Replacements in a minibinder against S-adenosylmethionine decarboxylase proenzyme

The target was S-adenosylmethionine decarboxylase proenzyme from a Bdellovibrionales bacterium.

Target sequence: MNLDPDMSPESEEFEHLLGLHTIVEYIGAEREVIAHASALEPILLEAVRVCGATYIDHRVNQFVPYGASGVVLIAESHISFHSWPEHCYMAMDLFTCNLSMDASGAVQYVADRIGAERFESRVLKRGF

Starting binder: QNEDRLDRLFERFYELSDQLMTASEEEEERLAARRHYTAQLIAAEMLRRHRRRKGGSAARAAQ

Predicted complex (target, then binder):
């Protein structure tokens, strides 16, 4: 494997590796699921388990008339999200400082549980 | 006011999320970046509070 040349100090800034940022757009999600914090909260907490992260805390807000946003704090960093039920859409961001965590499993699990027709994701490096 | 810093950060996060719902294509990237940065501040504040409650058991992983 020739992946080791990519470990330049500058690219991680890295007197710390702050991590990888997975940015997800869930499209065509089920409105009834993403409209309610009470439905989303357990899905997101289970996604933490799916990716192998250690849960610490979370805070989720329910909007009026519907929609939710929040942050789930994990030992490896955090997950944030916001749903727009009127557009059948949810945005999710997952940060991890541990490259061996597989965020893609959590991303897929959330897509399945909210009934998204598809999702688009990208991964950015964070650090300095 | 005894405004809780974490509550203020969530209000900002919510405001940016609202703005994204009606944002033009020109503003989407900028507003998304600002919302993302606000979420980082929220996570940092949540971690700081967690460390005070638990004696900082997660602190060794943070920078």
């Amino acid at each position: 494997m020739n992946l080791d040349p990519d470990m330049s100090p500058e690219s991680e800034e890295f007197e710390h590796l702050l991590g990888l940022h997975t940015i997800v757009e869930y499209i065509g999600a089920e409105r009834e699921v993403i409209a309610h914090a009470s439905a989303l909260e357990p899905i997101l907490l289970e996604a933490v388990r799916v990716c192998g992260a250690t849960y610490i805390d979370h805070r989720v807000n329910q909007f009026v008339p519907y929609g939710a946003s929040g942050v789930v704090l994990i030992a490896e960093s955090h997950i944030s999200f916001h749903s727009w039920p009127e557009h059948c859409y949810m945005a999710m961001d997952l940060f991890t400082c541990n490259l061996s965590m597989d965020a893609s499993g959590a991303v897929q699990y959330v897509a399945d549980r909210i009934g998204a027709e598809r999702f688009e994701s990208r991964v950015l490096k964070r650090g300095f | 006011q005894n405004e809780d810093r974490l509550d203020r950060l969530f209000e900002r996060f919510y405001e940016l999320s609202d703005q994204l719902m009606t944002a033009s294509e020109e503003e989407e990237e900028r507003l998304a970046a600002r919302r993302h940065y606000t979420a980082q501040l929220i996570a940092a504040e949540m971690l700081r509070r967690h460390r005070r409650r638990k004696g900082g058991s997660a602190a060794r992983a943070a920078q």

All structures and binding outcomes here came from computation, and none was measured.

Round 1. R53F replaced Arg53 in binder helix 2, which had formed a salt bridge with target Asp57. The predicted grip on the target loosened, and the starting design was kept. No reliable bound structure emerged, so the loss could not be traced to particular contacts.

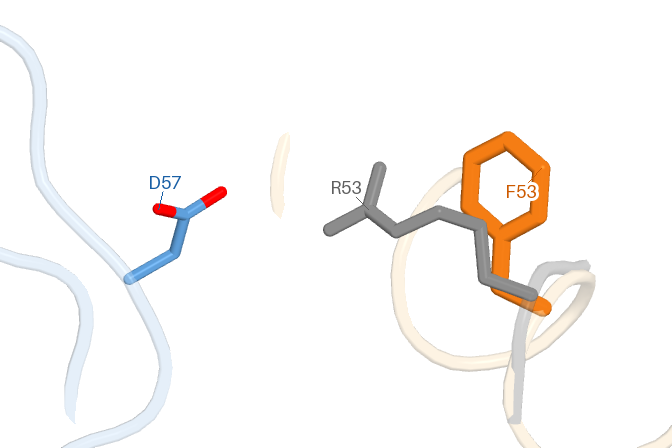
R53F laid onto the earlier design's pose near target Asp57, with the old side chain gray, the new one orange and target residues blue. In every panel, a dashed line is a polar contact in that particular model; the discussion ignores those that don't recur across predictions.

Round 2. Y14E, S17D and M21F were made together in binder helix 1. Tyr14 had rested against target Phe63, Ser17 had touched and hydrogen-bonded to target His82, and Met21 had lain against target Trp84. The variant was a stronger binder in the prediction and became the best design so far. Glu14 kept the Phe63 contact and hydrogen-bonded to target Asn61 and Ser69. Asp17 kept the His82 bond and reached Trp84, while Phe21 met target Trp84 and His87. Carboxylates probably suited the nearby hydrogen-bond donors, and a ring its aromatic neighbors, but no single replacement could be credited.

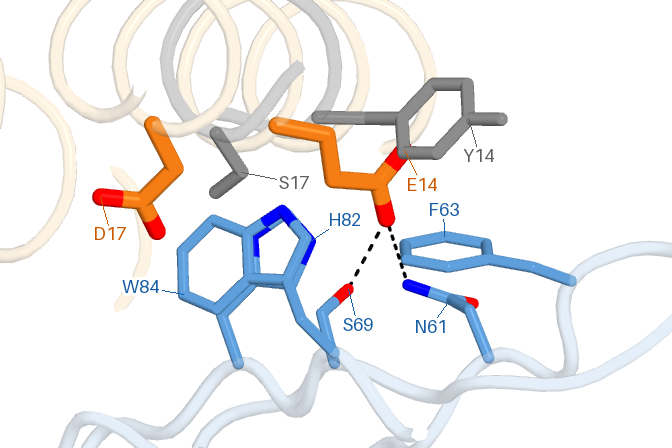
Y14E and S17D with target Asn61, Phe63, Ser69, His82 and Trp84.

Round 3. E14W, I42Y and A43I were combined. On the target, Glu14 had contacted Asn61, Phe63 and Ser69, Ile42 had touched Val71, and Ala43 had touched His78. The variant showed a large loss in predicted affinity and was dropped. Its placement was uncertain. All three side chains had grown, so crowding was plausible, as was the loss of Glu14's hydrogen bonds.

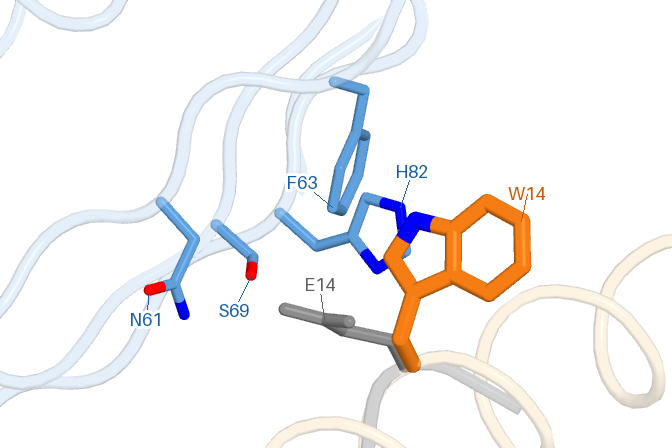
E14W laid onto the earlier design's pose, with target Asn61, Phe63, Ser69 and His82.

Round 4. M46Y replaced binder Met46, which had nestled against target His58, Val71 and Leu73. It was strongly unfavorable for modelled binding, and Met46 stayed. The complex could not be modelled with confidence. This largely nonpolar patch may have accommodated flexible methionine more easily than a rigid ring bearing a hydroxyl.

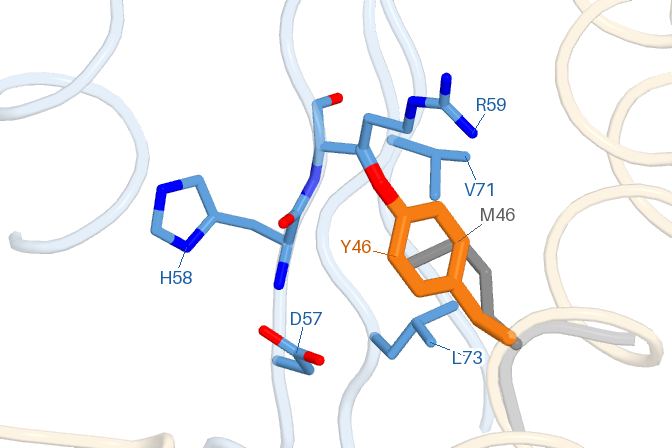
M46Y with target His58, Val71 and Leu73.

Round 5. D17T replaced binder Asp17, which had hydrogen-bonded to target His82 and touched target Trp84. The variant was predicted to bind less strongly than the best design so far and was set aside. Thr17 still touched both rings but made no hydrogen bond, suggesting that the bond mattered beyond simple packing.

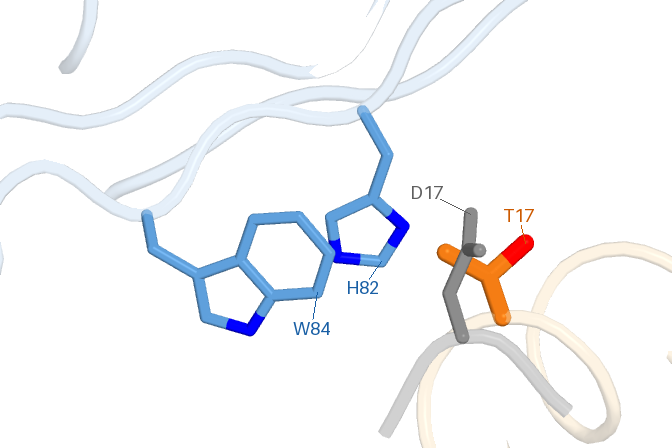
D17T with target His82 and Trp84.

Round 6. L6D replaced Leu6 in binder helix 1, which had only grazed target Arg59. The computed grip loosened sharply, and leucine was retained. Aspartate can pair with arginine, but no dependable pose emerged. Leucine's slight target contact did not explain so large a loss.

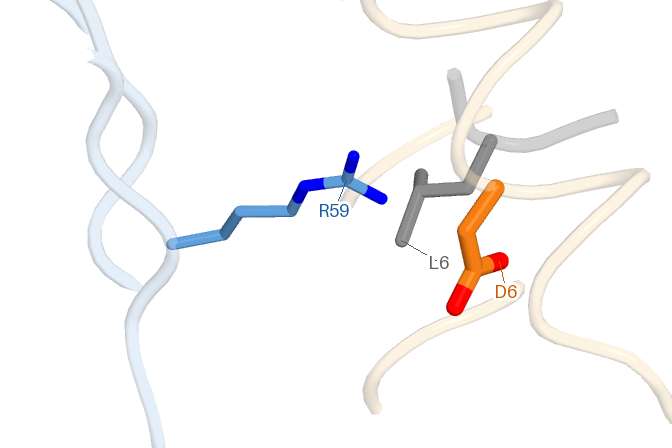
L6D with target Arg59.

Round 7. F10L replaced binder Phe10, which had covered target Arg59, Gly70 and Val71. The variant was predicted to be a much weaker binder than the best design so far and was discarded. Its contacts were unresolved. A flat ring probably filled the space over the glycine, which has no side chain, better than the smaller, branched leucine.

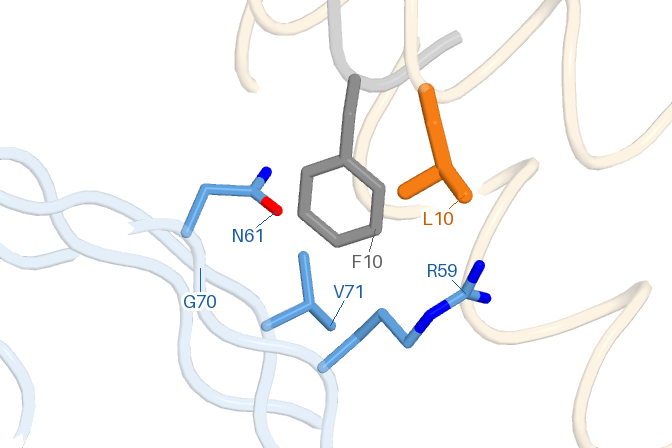
F10L with target Arg59, Asn61, Gly70 and Val71.

Round 8. D17E, F21I and R35L came together. Asp17 had contacted target His82 and Trp84, Phe21 had met target Trp84 and His87, and Arg35 in helix 2 had formed a salt bridge with target Asp93. Computed affinity fell steeply, and none was kept. There was no trustworthy structure, and the longer acid, the missing ring or the lost charge pair could each have contributed.

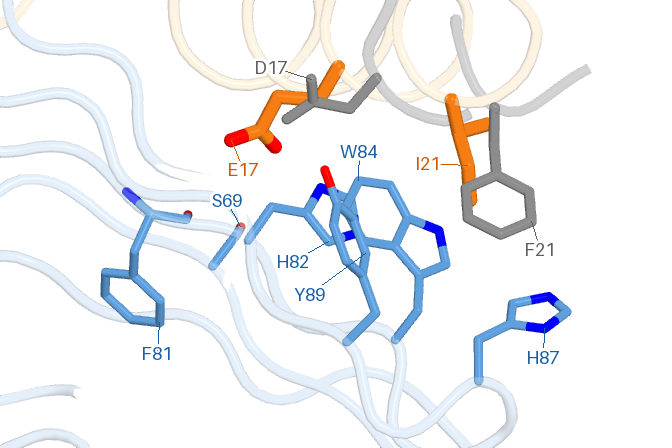
D17E and F21I with target His82, Trp84, His87 and Tyr89.

Round 9. E14Q replaced binder Glu14, the hydrogen-bond partner of target Asn61 and Ser69. It was unfavorable for predicted binding, so Glu14 remained. Gln14 lay against target Phe63 and His82 but made neither bond. Since the two side chains are similar in size, the carboxylate's ability to accept hydrogen bonds was the likely difference.

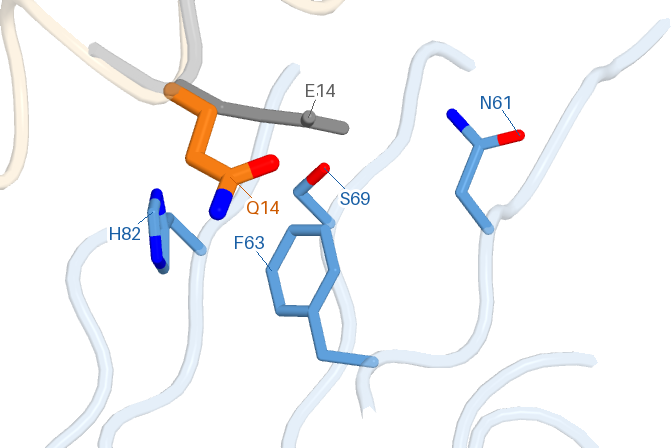
E14Q with target Asn61, Phe63, Ser69 and His82.

Round 10. R35I, H36K and Q40T altered binder helix 2. Arg35 had paired with target Asp93, His36 had no consistent contact in this design, and Gln40 had brushed target His78. The variant was expected to bind far less strongly than the best design so far and was dropped. It could not be placed reliably. As in round 8, removing Arg35 was a possible cause, but neither round isolated it.

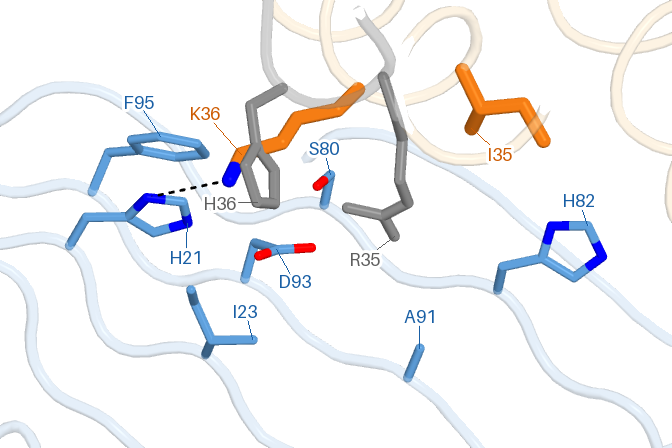
H36K and R35I with target His21, Ser80, Asp93 and Phe95.

Round 11. L6N put a neutral amide where binder Leu6 had lightly touched target Arg59. The modelled grip became much looser, and Leu6 stayed. No convincing complex resulted. Asparagine is uncharged, so negative charge alone was unlikely to explain round 6.

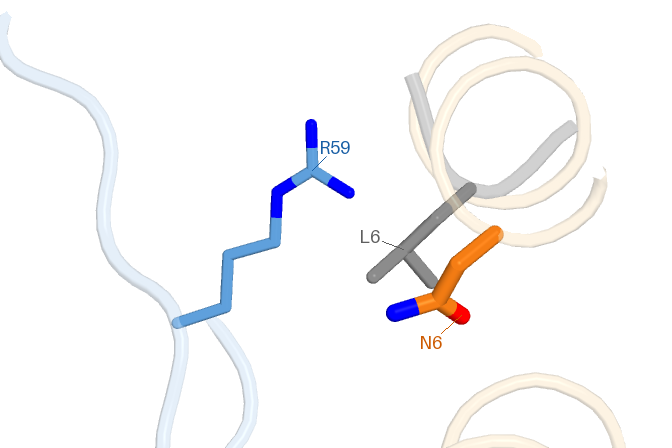
L6N with target Arg59.

Round 12. L6R put a positive charge at binder Leu6, just within reach of target Arg59. This variant was computed to be a far weaker binder, without a settled pose, and was rejected. Acidic, neutral polar and basic replacements had now all fared badly. Leucine's hydrophobicity may have supported the binder's own fold, though the target contacts could not show this.

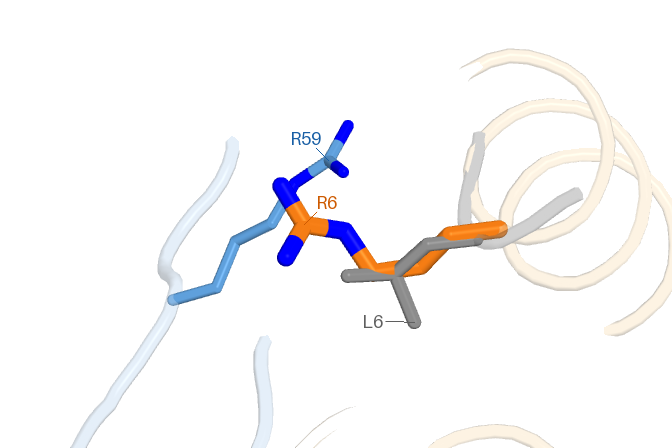
L6R laid onto the earlier design's pose, with target Arg59.

Round 13. A39V replaced Ala39 in binder helix 2, which had scarcely reached target His78 and Ser80. The variant showed a large gain in predicted affinity and became the best design so far. Val39 sat against both residues, and binder Arg35 gained a hydrogen bond to Ser80. The two added methyl groups probably filled a gap over the target's strands.

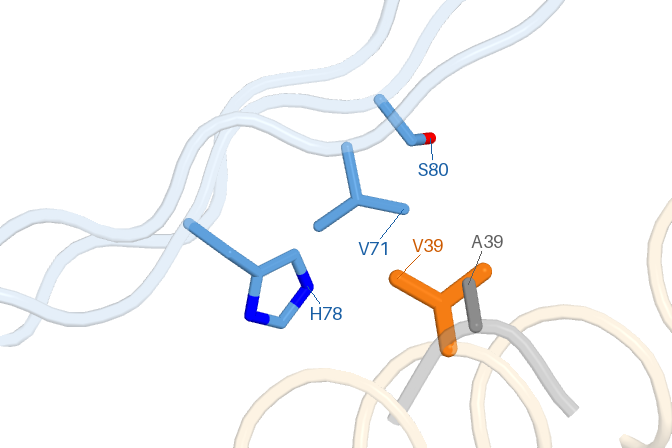
A39V with target Val71, His78 and Ser80.

Round 14. R53D reversed the charge of binder Arg53, the salt-bridge partner of target Asp57. It was roughly neutral for computed binding and was not adopted. Asp53 made no lasting target contact, so the bridge appeared dispensable here. The loss in round 1 may therefore have reflected phenylalanine itself or the earlier design in which it was tried.

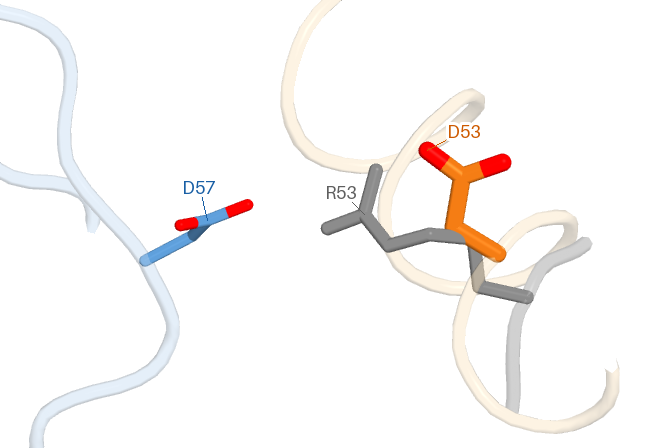
R53D with target Asp57.

Round 15. H36F replaced binder His36, which by then rested on target His21, Phe95 and Arg126. The variant was predicted to bind about as strongly as the best design so far, and histidine stayed. Phe36 touched the same residues, and binder Gln40 gained a contact with Phe95. Either ring seemed adequate there.

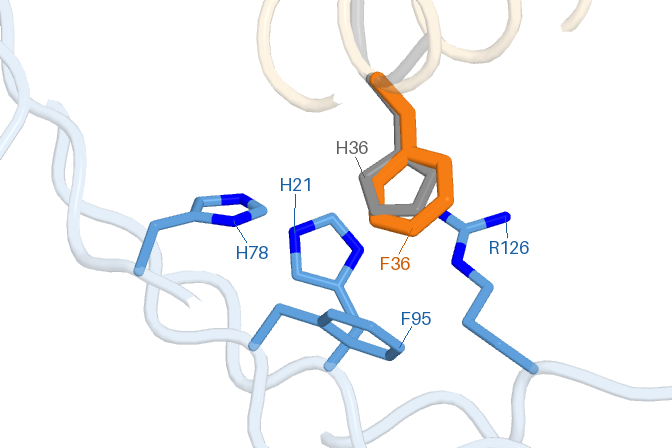
H36F with target His21, His78, Phe95 and Arg126.

Round 16. F13K replaced Phe13 in binder helix 1, which had lain over target Ser69 and Ser80. The predicted grip tightened, and the replacement was kept. Lys13 hydrogen-bonded to Ser69 and the backbone of target Phe81 while touching target Val71. Elsewhere, binder Glu28 gained a salt bridge with target Arg122, and binder Phe10 lost contact with target Asn61. Lysine probably suited this mixed surface because its carbon chain could pack while its amino group donated hydrogen bonds, which phenylalanine's ring could not.

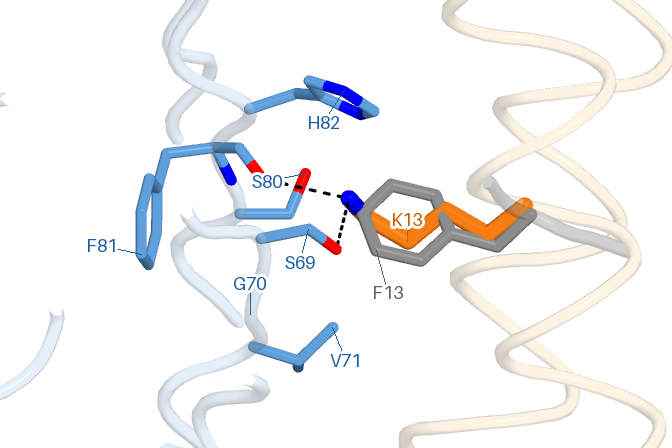
F13K with target Ser69, Val71, Ser80 and Phe81.

The best design overall carried F13K, Y14E, S17D, M21F and A39V. It was predicted to bind far better than the starting design, with a confidently modelled interface.

Final binder: QNEDRLDRLFERKEELDDQLFTASEEEEERLAARRHYTVQLIAAEMLRRHRRRKGGSAARAAQ

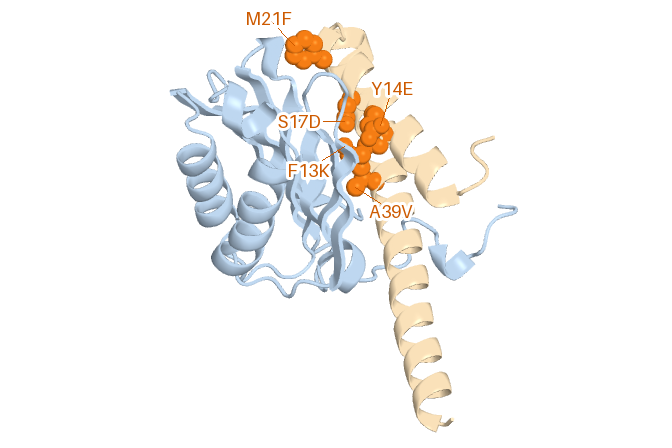
The whole final complex, with the target pale blue, the binder pale orange and side chains that differ from the start as orange spheres.

On binder helix 1, the predictions favored an aromatic ring at position 10 over target Gly70 and Val71, followed by hydrogen-bonding side chains: Lys13 for target Ser69 and the Phe81 backbone, Glu14 for target Asn61 and Ser69, and Asp17 for target His82. Binder Phe21 lay among target Trp84, His87 and Tyr89, although it was never tested alone.

On helix 2, they favored compact, nonpolar Val39 against target His78 and Ser80, flexible Met46 over target Val71 and Leu73, and possibly Arg35 opposite target Asp93. Binder position 36 accepted histidine or phenylalanine, and position 53 arginine or aspartate. The predictions argued against polar or charged residues at binder position 6, leucine at 10, replacements that gave up the hydrogen bonds at 14 or 17, tyrosine at 46 and phenylalanine at 53.